The starting design is a 115-residue nanobody modelled against a DUF3037 domain-containing protein, where it sits across a short helix and the loops on either side.

Target sequence: MSVGYQYVVLRLVPSIEREEFLNVGVALYAQMADFLDARFHLDAARLAAFAPTLAAADVEQSLASLCADVRGEPCPGRPDLPKLGQRFGWISAPRSTIVQPGPMHGGVSNDPGATLERLVDRLVR

Starting design: QLQLVESGGGLVQAGGSMRLSCAASRNHDDDVTGWHRQAPGKQRELVAKILLDVIEPADSVKGRFTISRDNTKNTVYLQMNSLKVEDTAVYYCAALDPDNFRHYWGQGTQVTVSS

Computed backbone of the complex, before any changes:
Amino acid sequence: MSVGYQYVVLRLVPSIEREEFLNVGVALYAQMADFLDARFHLDAARLAAFAPTLAAADVEQSLASLCADVRGEPCPGRPDLPKLGQRFGWISAPRSTIVQPGPMHGGVSNDPGATLERLVDRLVR
Amino acid sequence: QLQLVESGGGLVQAGGSMRLSCAASRNHDDDVTGWHRQAPGKQRELVAKILLDVIEPADSVKGRFTISRDNTKNTVYLQMNSLKVEDTAVYYCAALDPDNFRHYWGQGTQVTVSS
Repeated sequence: MSVGYQYVVLRLVPSIEREEFLNVGVALYAQMADFLDARFHLDAARLAAFAPTLAAADVEQSLASLCADVRGEPCPGRPDLPKLGQRFGWISAPRSTIVQPGPMHGGVSNDPGATLERLVDRLVR
Repeated sequence: QLQLVESGGGLVQAGGSMRLSCAASRNHDDDVTGWHRQAPGKQRELVAKILLDVIEPADSVKGRFTISRDNTKNTVYLQMNSLKVEDTAVYYCAALDPDNFRHYWGQGTQVTVSS
């Protein structure tokens, strides 16, 4: 019943050269369970203190793009990635947006959805 | 298990063009493949990446650089136009295998843009 999984923490990085980030979500993939999901949590007060010059709309747009990538939602003019491993690879590779993946981690779980919730509680909230 | 070999770097004048090639030792159509660069004293940054026909260029090169793929040659290209002095860097080809999520890197090729 246990399956292997990988995850990345999703980080808000307003300026690469400052090497500062705020954790804003987790994306988790378990191939043998055919599971890919991402959960986000953005605290308005924490965001304002961390990145006061950053437009909230830009952060929301970047998170919406990640959600679409996770769900494989088709968009006009943007091709779809049909396999969950492709979507997770795309999300976990370096990105050109203000939301970046952290290092990849792994584990074993009998309930990847519950593990994702626990990781968000521990690492993001 | 994946080897990546960059070629095409060198010296070019500002405003000029250059094409980099990244040849892979196997078919890598399903890999997240891309170009990164590292200028002196700076951190390595993404330039552009491609998976299938999904492309993400960095904002700093959008409209000037184009990433493309020739699957018959297992090769990914970076066409660089309207080059600026600030594009001077070592350019690295990289791939992420979606089956094991391993990262593979080439050795890098120097691009120098003179004014």

All structures and binding outcomes described here are computed, and none has been measured. Numbering is sequential along each chain, with no antibody scheme applied.

The binder's V32 in CDR1 and K49, L51, V54 and E56 in CDR2 gather around target W90. In CDR3, L96 and F101 cover neighboring surface, while framework residues H36, Q43 and L46 reach target loops. Each trial makes one or two swaps in the baseline, meaning the best design so far.

Trial 1 makes the CDR3 swap P98L, at a proline that only grazes target G85. The variant is predicted to outperform the baseline by a wide margin, and the swap is carried forward. L98 rests against target Q86, suggesting that the longer side chain covers helix surface that proline cannot reach.

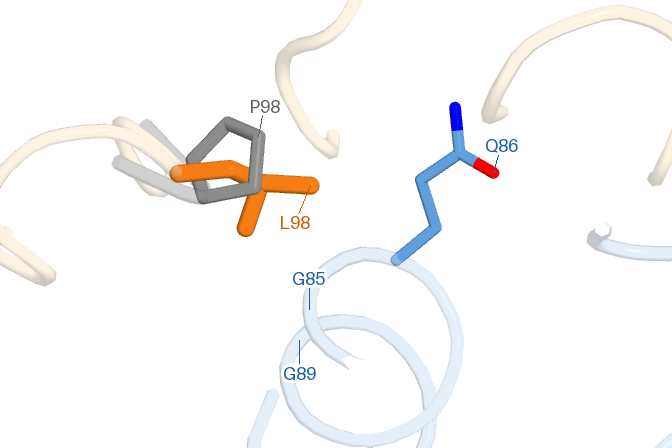
P98L beside target G85, Q86 and G89, with the old side chain gray, the new one orange and target residues blue. Each close-up shows one of several predicted models, with close polar atoms joined by dashes; the text goes by what most predictions agree on, which may be fewer bonds.

Trial 2 combines K49V and E56S in CDR2. Both original residues touch target W90; the lysine hydrogen-bonds to the backbone of target W90 and P94, and the glutamate to target S96. Predicted binding stays about flat, and the baseline stands. The pose changes, however, with both new residues meeting target A56 and A57, and the valine also target E60. The tie therefore does not show that the original pose can spare those hydrogen bonds.

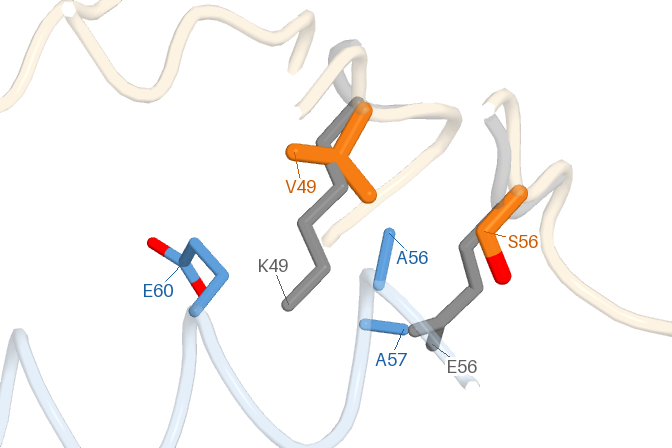
K49V and E56S near target A56, A57 and E60, with the old binder laid onto the new pose.

Trial 3 pairs E56S with L51D, replacing a CDR2 leucine that lies against target L81, Q86 and W90. The computed effect is strongly unfavorable. No reliable pose emerges. Placing a charge in a largely nonpolar patch and losing the glutamate's hydrogen bonds could both contribute.

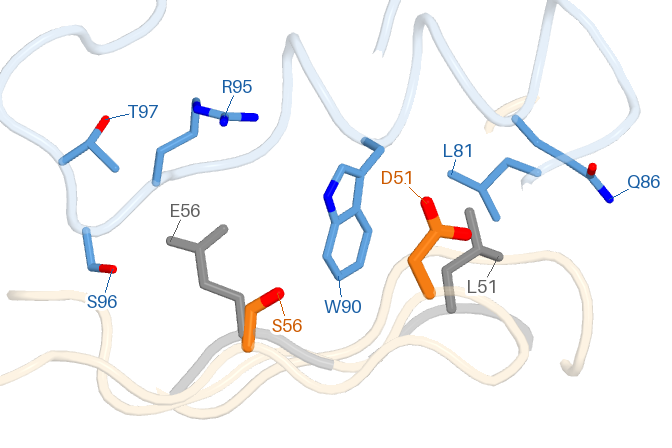
L51D and E56S laid onto the earlier pose, near target L81, Q86, W90 and S96.

Trial 4 tests I50L, at a CDR2 residue that just brushes target W90. Carrying it, the binder is predicted to interact far more weakly than the baseline. Its placement becomes uncertain, which so marginal a contact does not explain.

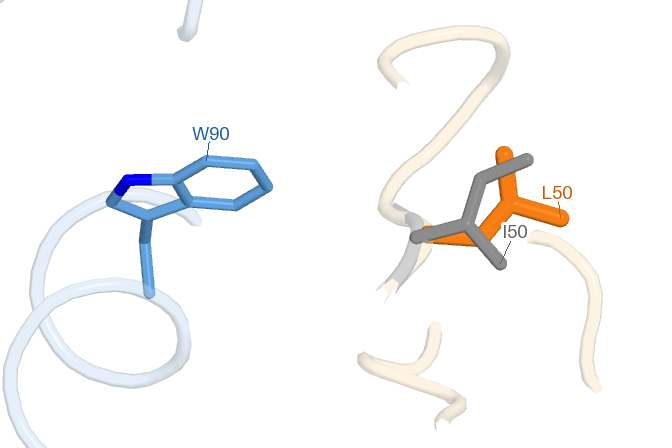
I50L beside target W90.

Trial 5 introduces D53F and I55R in CDR2, where the aspartate contacts target P79 and the isoleucine skims target W90. The prediction is a large regression, and the model cannot place the binder with confidence. Added bulk and altered charge may disturb the loop, but the swaps cannot be judged separately.

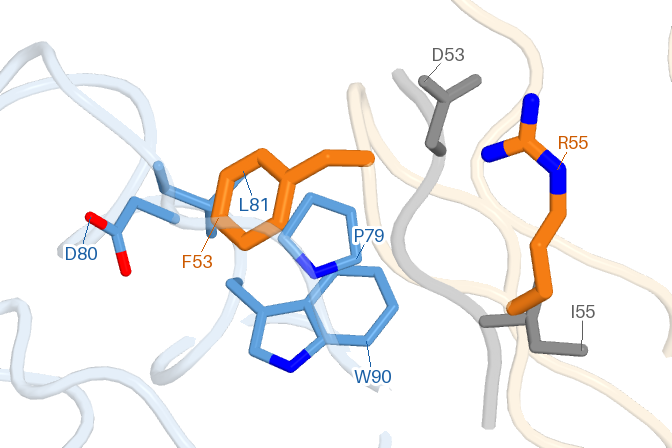
D53F and I55R laid onto the earlier pose, near target P79, D80, L81 and W90.

Trial 6 joins D30S in CDR1 with V54M in CDR2. The aspartate hydrogen-bonds to target Q86, and the valine nestles among target R78, P79, L81 and W90. The variant shows much poorer predicted binding and has no dependable pose. Methionine may crowd the site, or serine may be too short to keep the hydrogen bond.

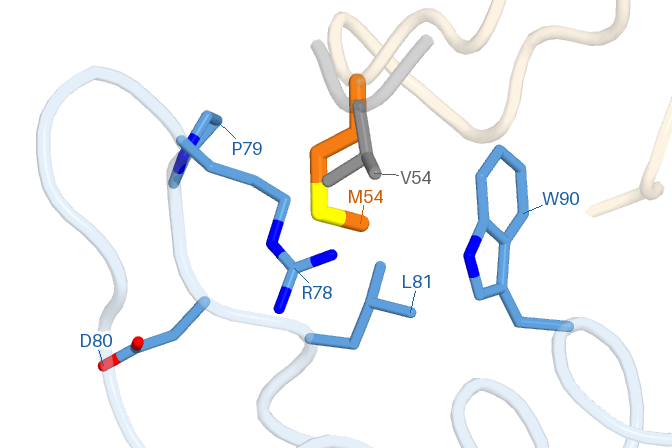
V54M laid onto the earlier pose, among target R78, P79, L81 and W90.

Trial 7 makes E56M alone, replacing the glutamate that touches target W90 and hydrogen-bonds to both the side chain and backbone of target S96. The baseline is predicted to remain by far the better binder. Methionine still meets target W90 but loses the bonds, and binder Q43 no longer packs against target E19. Nonpolar contact apparently cannot replace the polar anchoring in this pose.

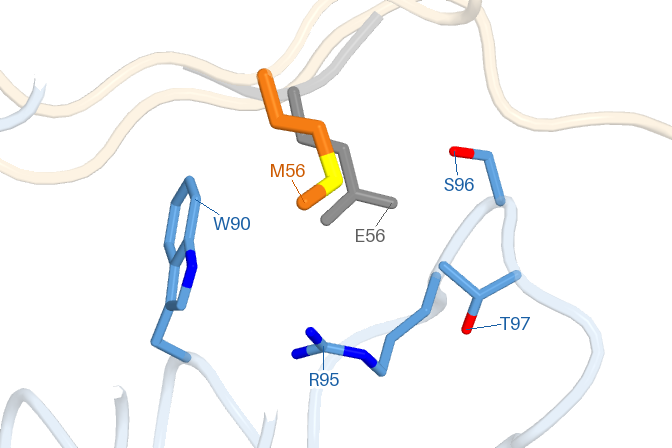
E56M beside target W90, R95, S96 and T97.

Trial 8 applies I50F and L51W, at the isoleucine bordering target W90 and the leucine contacting target L81, Q86 and W90. Predicted binding falls sharply, and no convincing pose is found. Two aromatic side chains may be more than this part of CDR2 can accommodate.

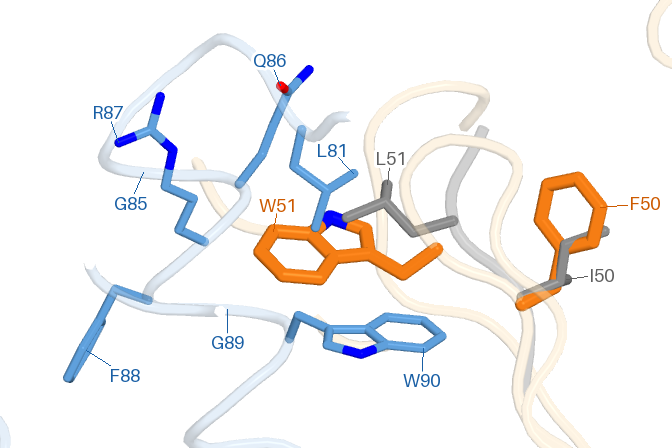
I50F and L51W laid onto the earlier pose, near target L81, Q86, G89 and W90.

Trial 9 tests E56F, again at the glutamate spanning target W90 and S96. The modelled effect is highly unfavorable, leaving the pose unresolved. Like methionine, phenylalanine cannot reproduce the carboxylate's hydrogen bonds, which probably contributes.

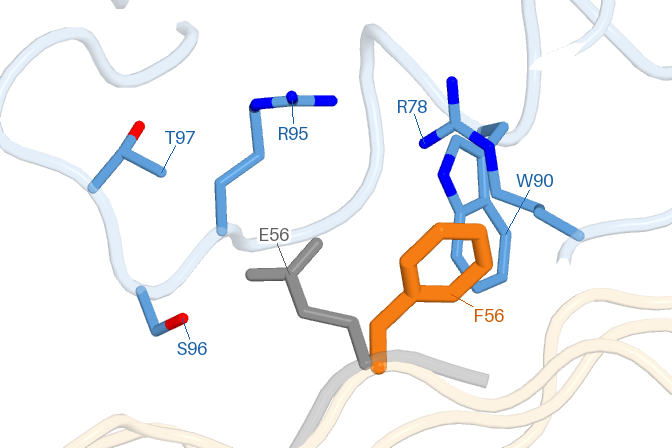
E56F laid onto the earlier pose, near target W90, R95 and S96.

Trial 10 combines T33M, at a CDR1 position with no steady target contact, and V54A, at the valine among target R78, P79, L81 and W90. The computed interaction is stronger than the baseline's, and both swaps are kept. A54 retains contact with target L81 and W90, while M33 finds no lasting partner. A smaller residue may fit more easily, or methionine may act within the binder; neither effect is isolated.

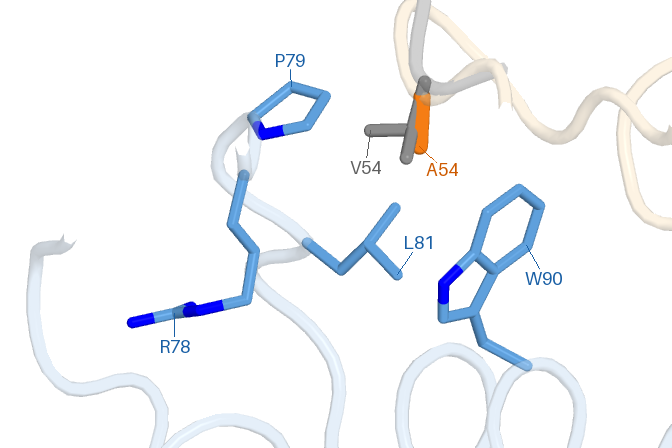
V54A among target R78, P79, L81 and W90.

Trial 11 makes H28V in CDR1 and P57Y in CDR2. The histidine has no consistent target contact, and the proline lightly touches target S96. The prediction is an improvement, so both swaps enter the baseline. Y57 hydrogen-bonds through its backbone to target S96, while V28 remains unengaged. Replacing proline frees a backbone amide and relaxes the local geometry, which may help, although H28V could also contribute.

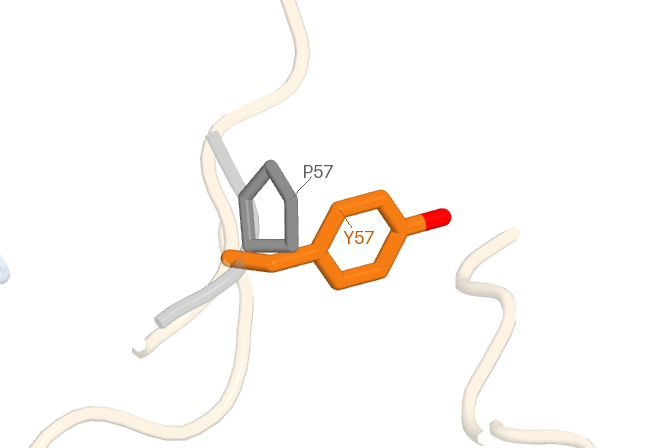
P57Y, with no target residue close enough to be drawn.

Trial 12 brings V32L in CDR1 together with L96T in CDR3. Both original residues lie on target G89 and A93, and the valine also meets target W90. The variant shows poorer predicted binding. L32 keeps only target W90, T96 makes no stable contact, and the backbone bond from binder Y57 disappears. Reduced nonpolar coverage of the helix is a plausible cause.

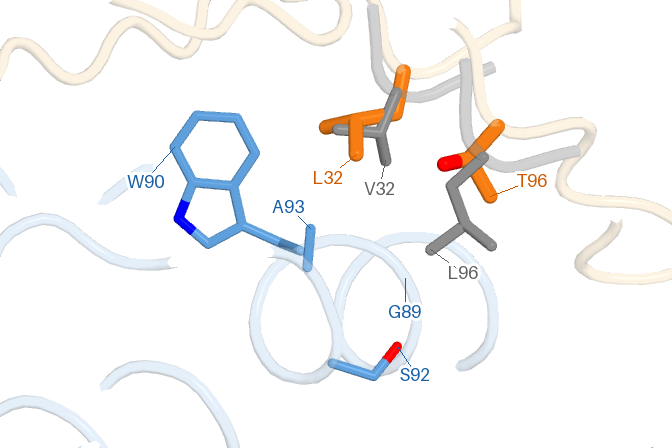
V32L and L96T beside target G89, W90, S92 and A93.

Trial 13 tests L51I and E56I, changing the leucine against target L81, Q86 and W90 and the glutamate bonded to target S96. The baseline is expected to be much the better binder. The variant has no well-defined pose. Loss of the glutamate's bonds may be enough to account for this, so the effect of L51I remains unknown.

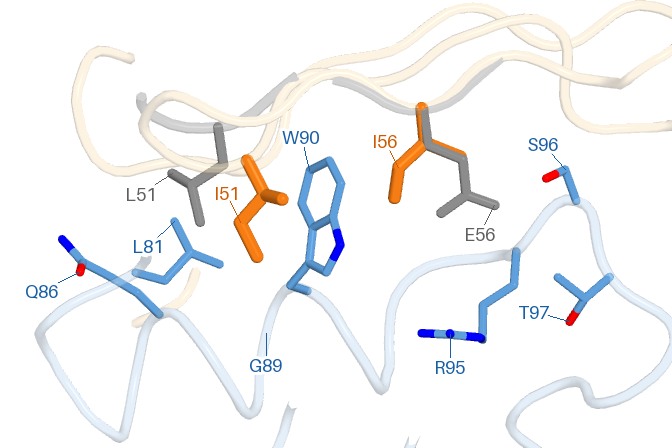
L51I and E56I laid onto the earlier pose, near target L81, Q86, W90 and S96.

Trial 14 applies L52V and D53G in CDR2. The leucine touches target L81, while the aspartate has no steady contact in this baseline. Predicted binding stays roughly level, and neither swap is kept. V52 still reaches target L81, G53 grazes target P79, and binder Y57 loses its backbone bond. The preserved nonpolar contact may explain the tolerance.

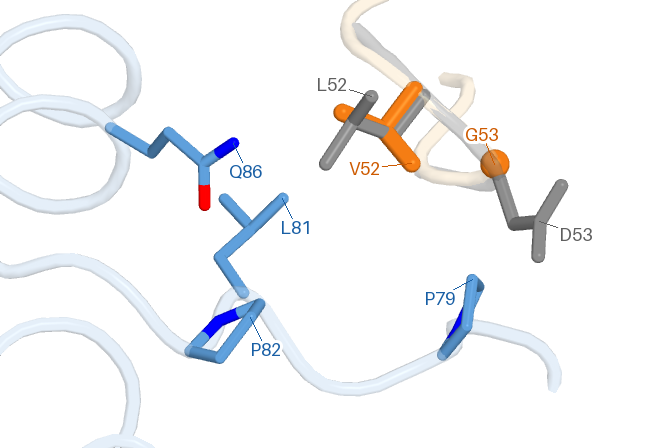
L52V and D53G near target P79, L81, P82 and Q86.

Trial 15 makes I55M, at the CDR2 isoleucine on the fringe of target W90. The computed effect is about neutral, leaving the baseline in place. Methionine touches that tryptophan just as lightly. Binder Y57 again loses its backbone bond, which suggests that this bond is not essential.

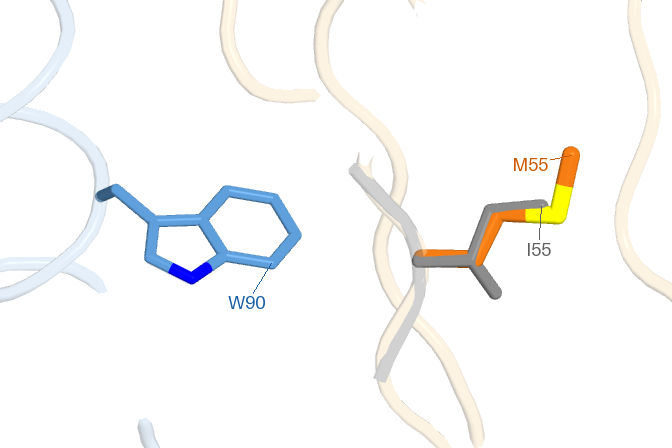
I55M beside target W90.

Trial 16 tests F101T in CDR3, where the ring contacts target Q6, Y29, F88 and M104. With this swap, the predicted interaction is far weaker than the baseline's. Threonine keeps target Q6 and M104 but loses both aromatic partners, and binder L98 shifts from target Q86 to G89. A small polar side chain probably leaves this patch underfilled.

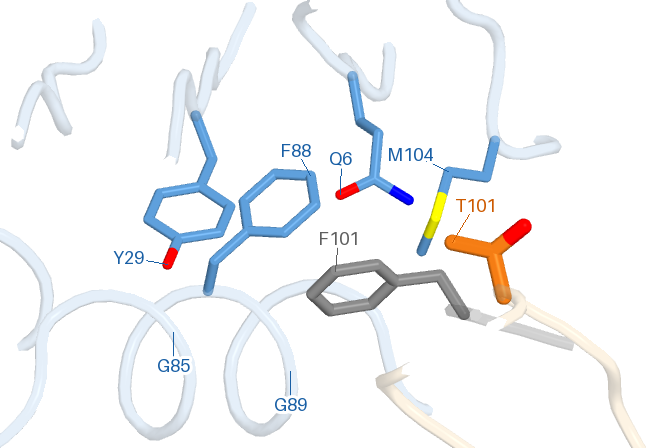
F101T among target Q6, Y29, F88 and M104.

Trial 17 combines L96W and L98G in CDR3. The first leucine covers target G89 and A93, and the second meets target Q86. The modelled result is a large step backward. W96 retains only target A93, G98 makes only glancing contacts, and binder Q43 loses its packing against target I16 and E19. Excess bulk at one position and a missing side chain at the other may both be responsible.

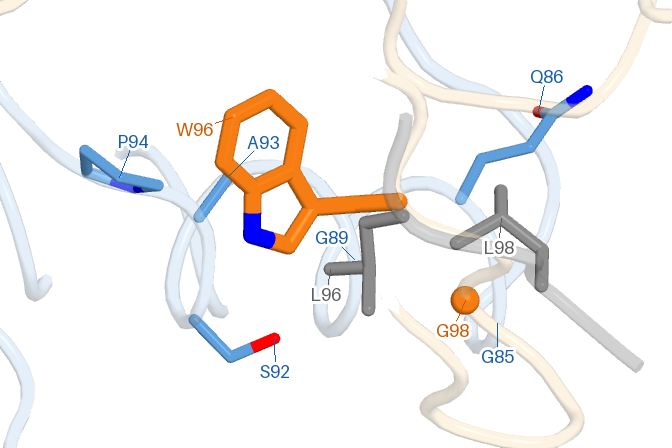
L96W and L98G near target G85, Q86, G89 and A93.

Trial 18 pairs L52G in CDR2 with L98M in CDR3, replacing leucines that touch target L81 and Q86, respectively. The variant shows poorer predicted binding and is not kept. G52 has no persistent contact, whereas M98 reaches target Q86 and G89. Lost packing or added flexibility at the glycine is a likely cause, though the methionine cannot be excluded.

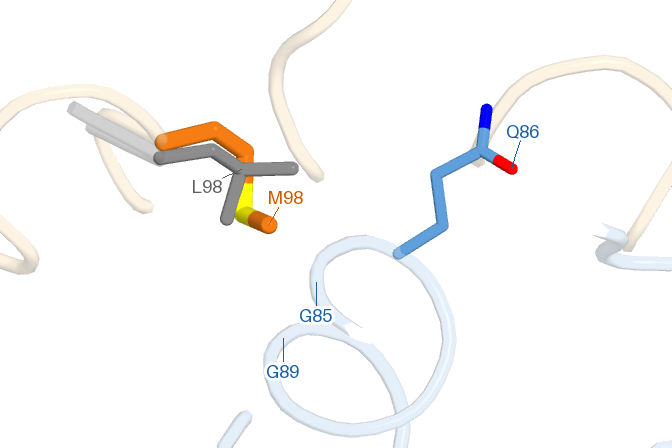
L98M beside target G85, Q86 and G89.

The best design overall carries H28V, T33M, V54A, P57Y and L98 from the P98L swap. It has a confidently modelled interface and is predicted to bind far better than the start.

Final design: QLQLVESGGGLVQAGGSMRLSCAASRNVDDDVMGWHRQAPGKQRELVAKILLDAIEYADSVKGRFTISRDNTKNTVYLQMNSLKVEDTAVYYCAALDLDNFRHYWGQGTQVTVSS

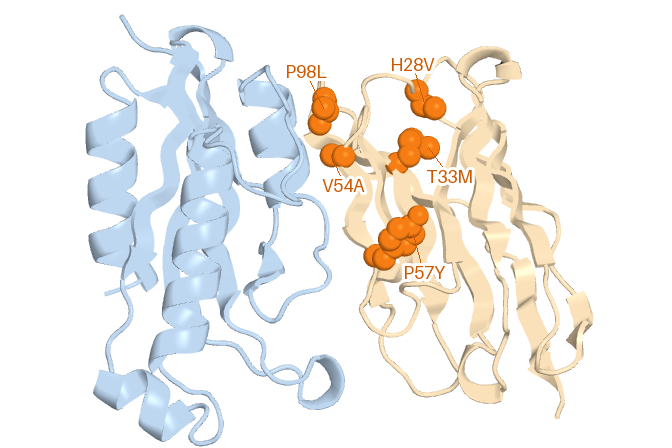
The final complex, with the target pale blue, the binder pale orange and side chains that differ from the start as orange spheres.

The predictions favor a binder that covers the target helix around G89 and W90 with nonpolar side chains and hydrogen-bonds to the loop that follows. Single swaps give the clearest support to three binder residues: leucine at 98 against target Q86, an aromatic ring at 101 against target Y29 and F88, and glutamate at 56 bonded to target S96. They also favor isoleucine over leucine at binder position 50, for reasons the contacts leave unclear.

Paired swaps give less certain support to moderately sized aliphatic residues at binder positions 32, 51 and 96, leucine or valine at 52, a small residue at 54, and tyrosine in place of proline at 57. Binder K49 supplies hydrogen bonds to the target backbone in this pose, and position 55 tolerates methionine. The predictions argue against a nonpolar residue at 56 or a small polar one at 101 and, more tentatively, against a charge at 51, bulky rings at 50, 51 or 96, and glycine at 52 or 98.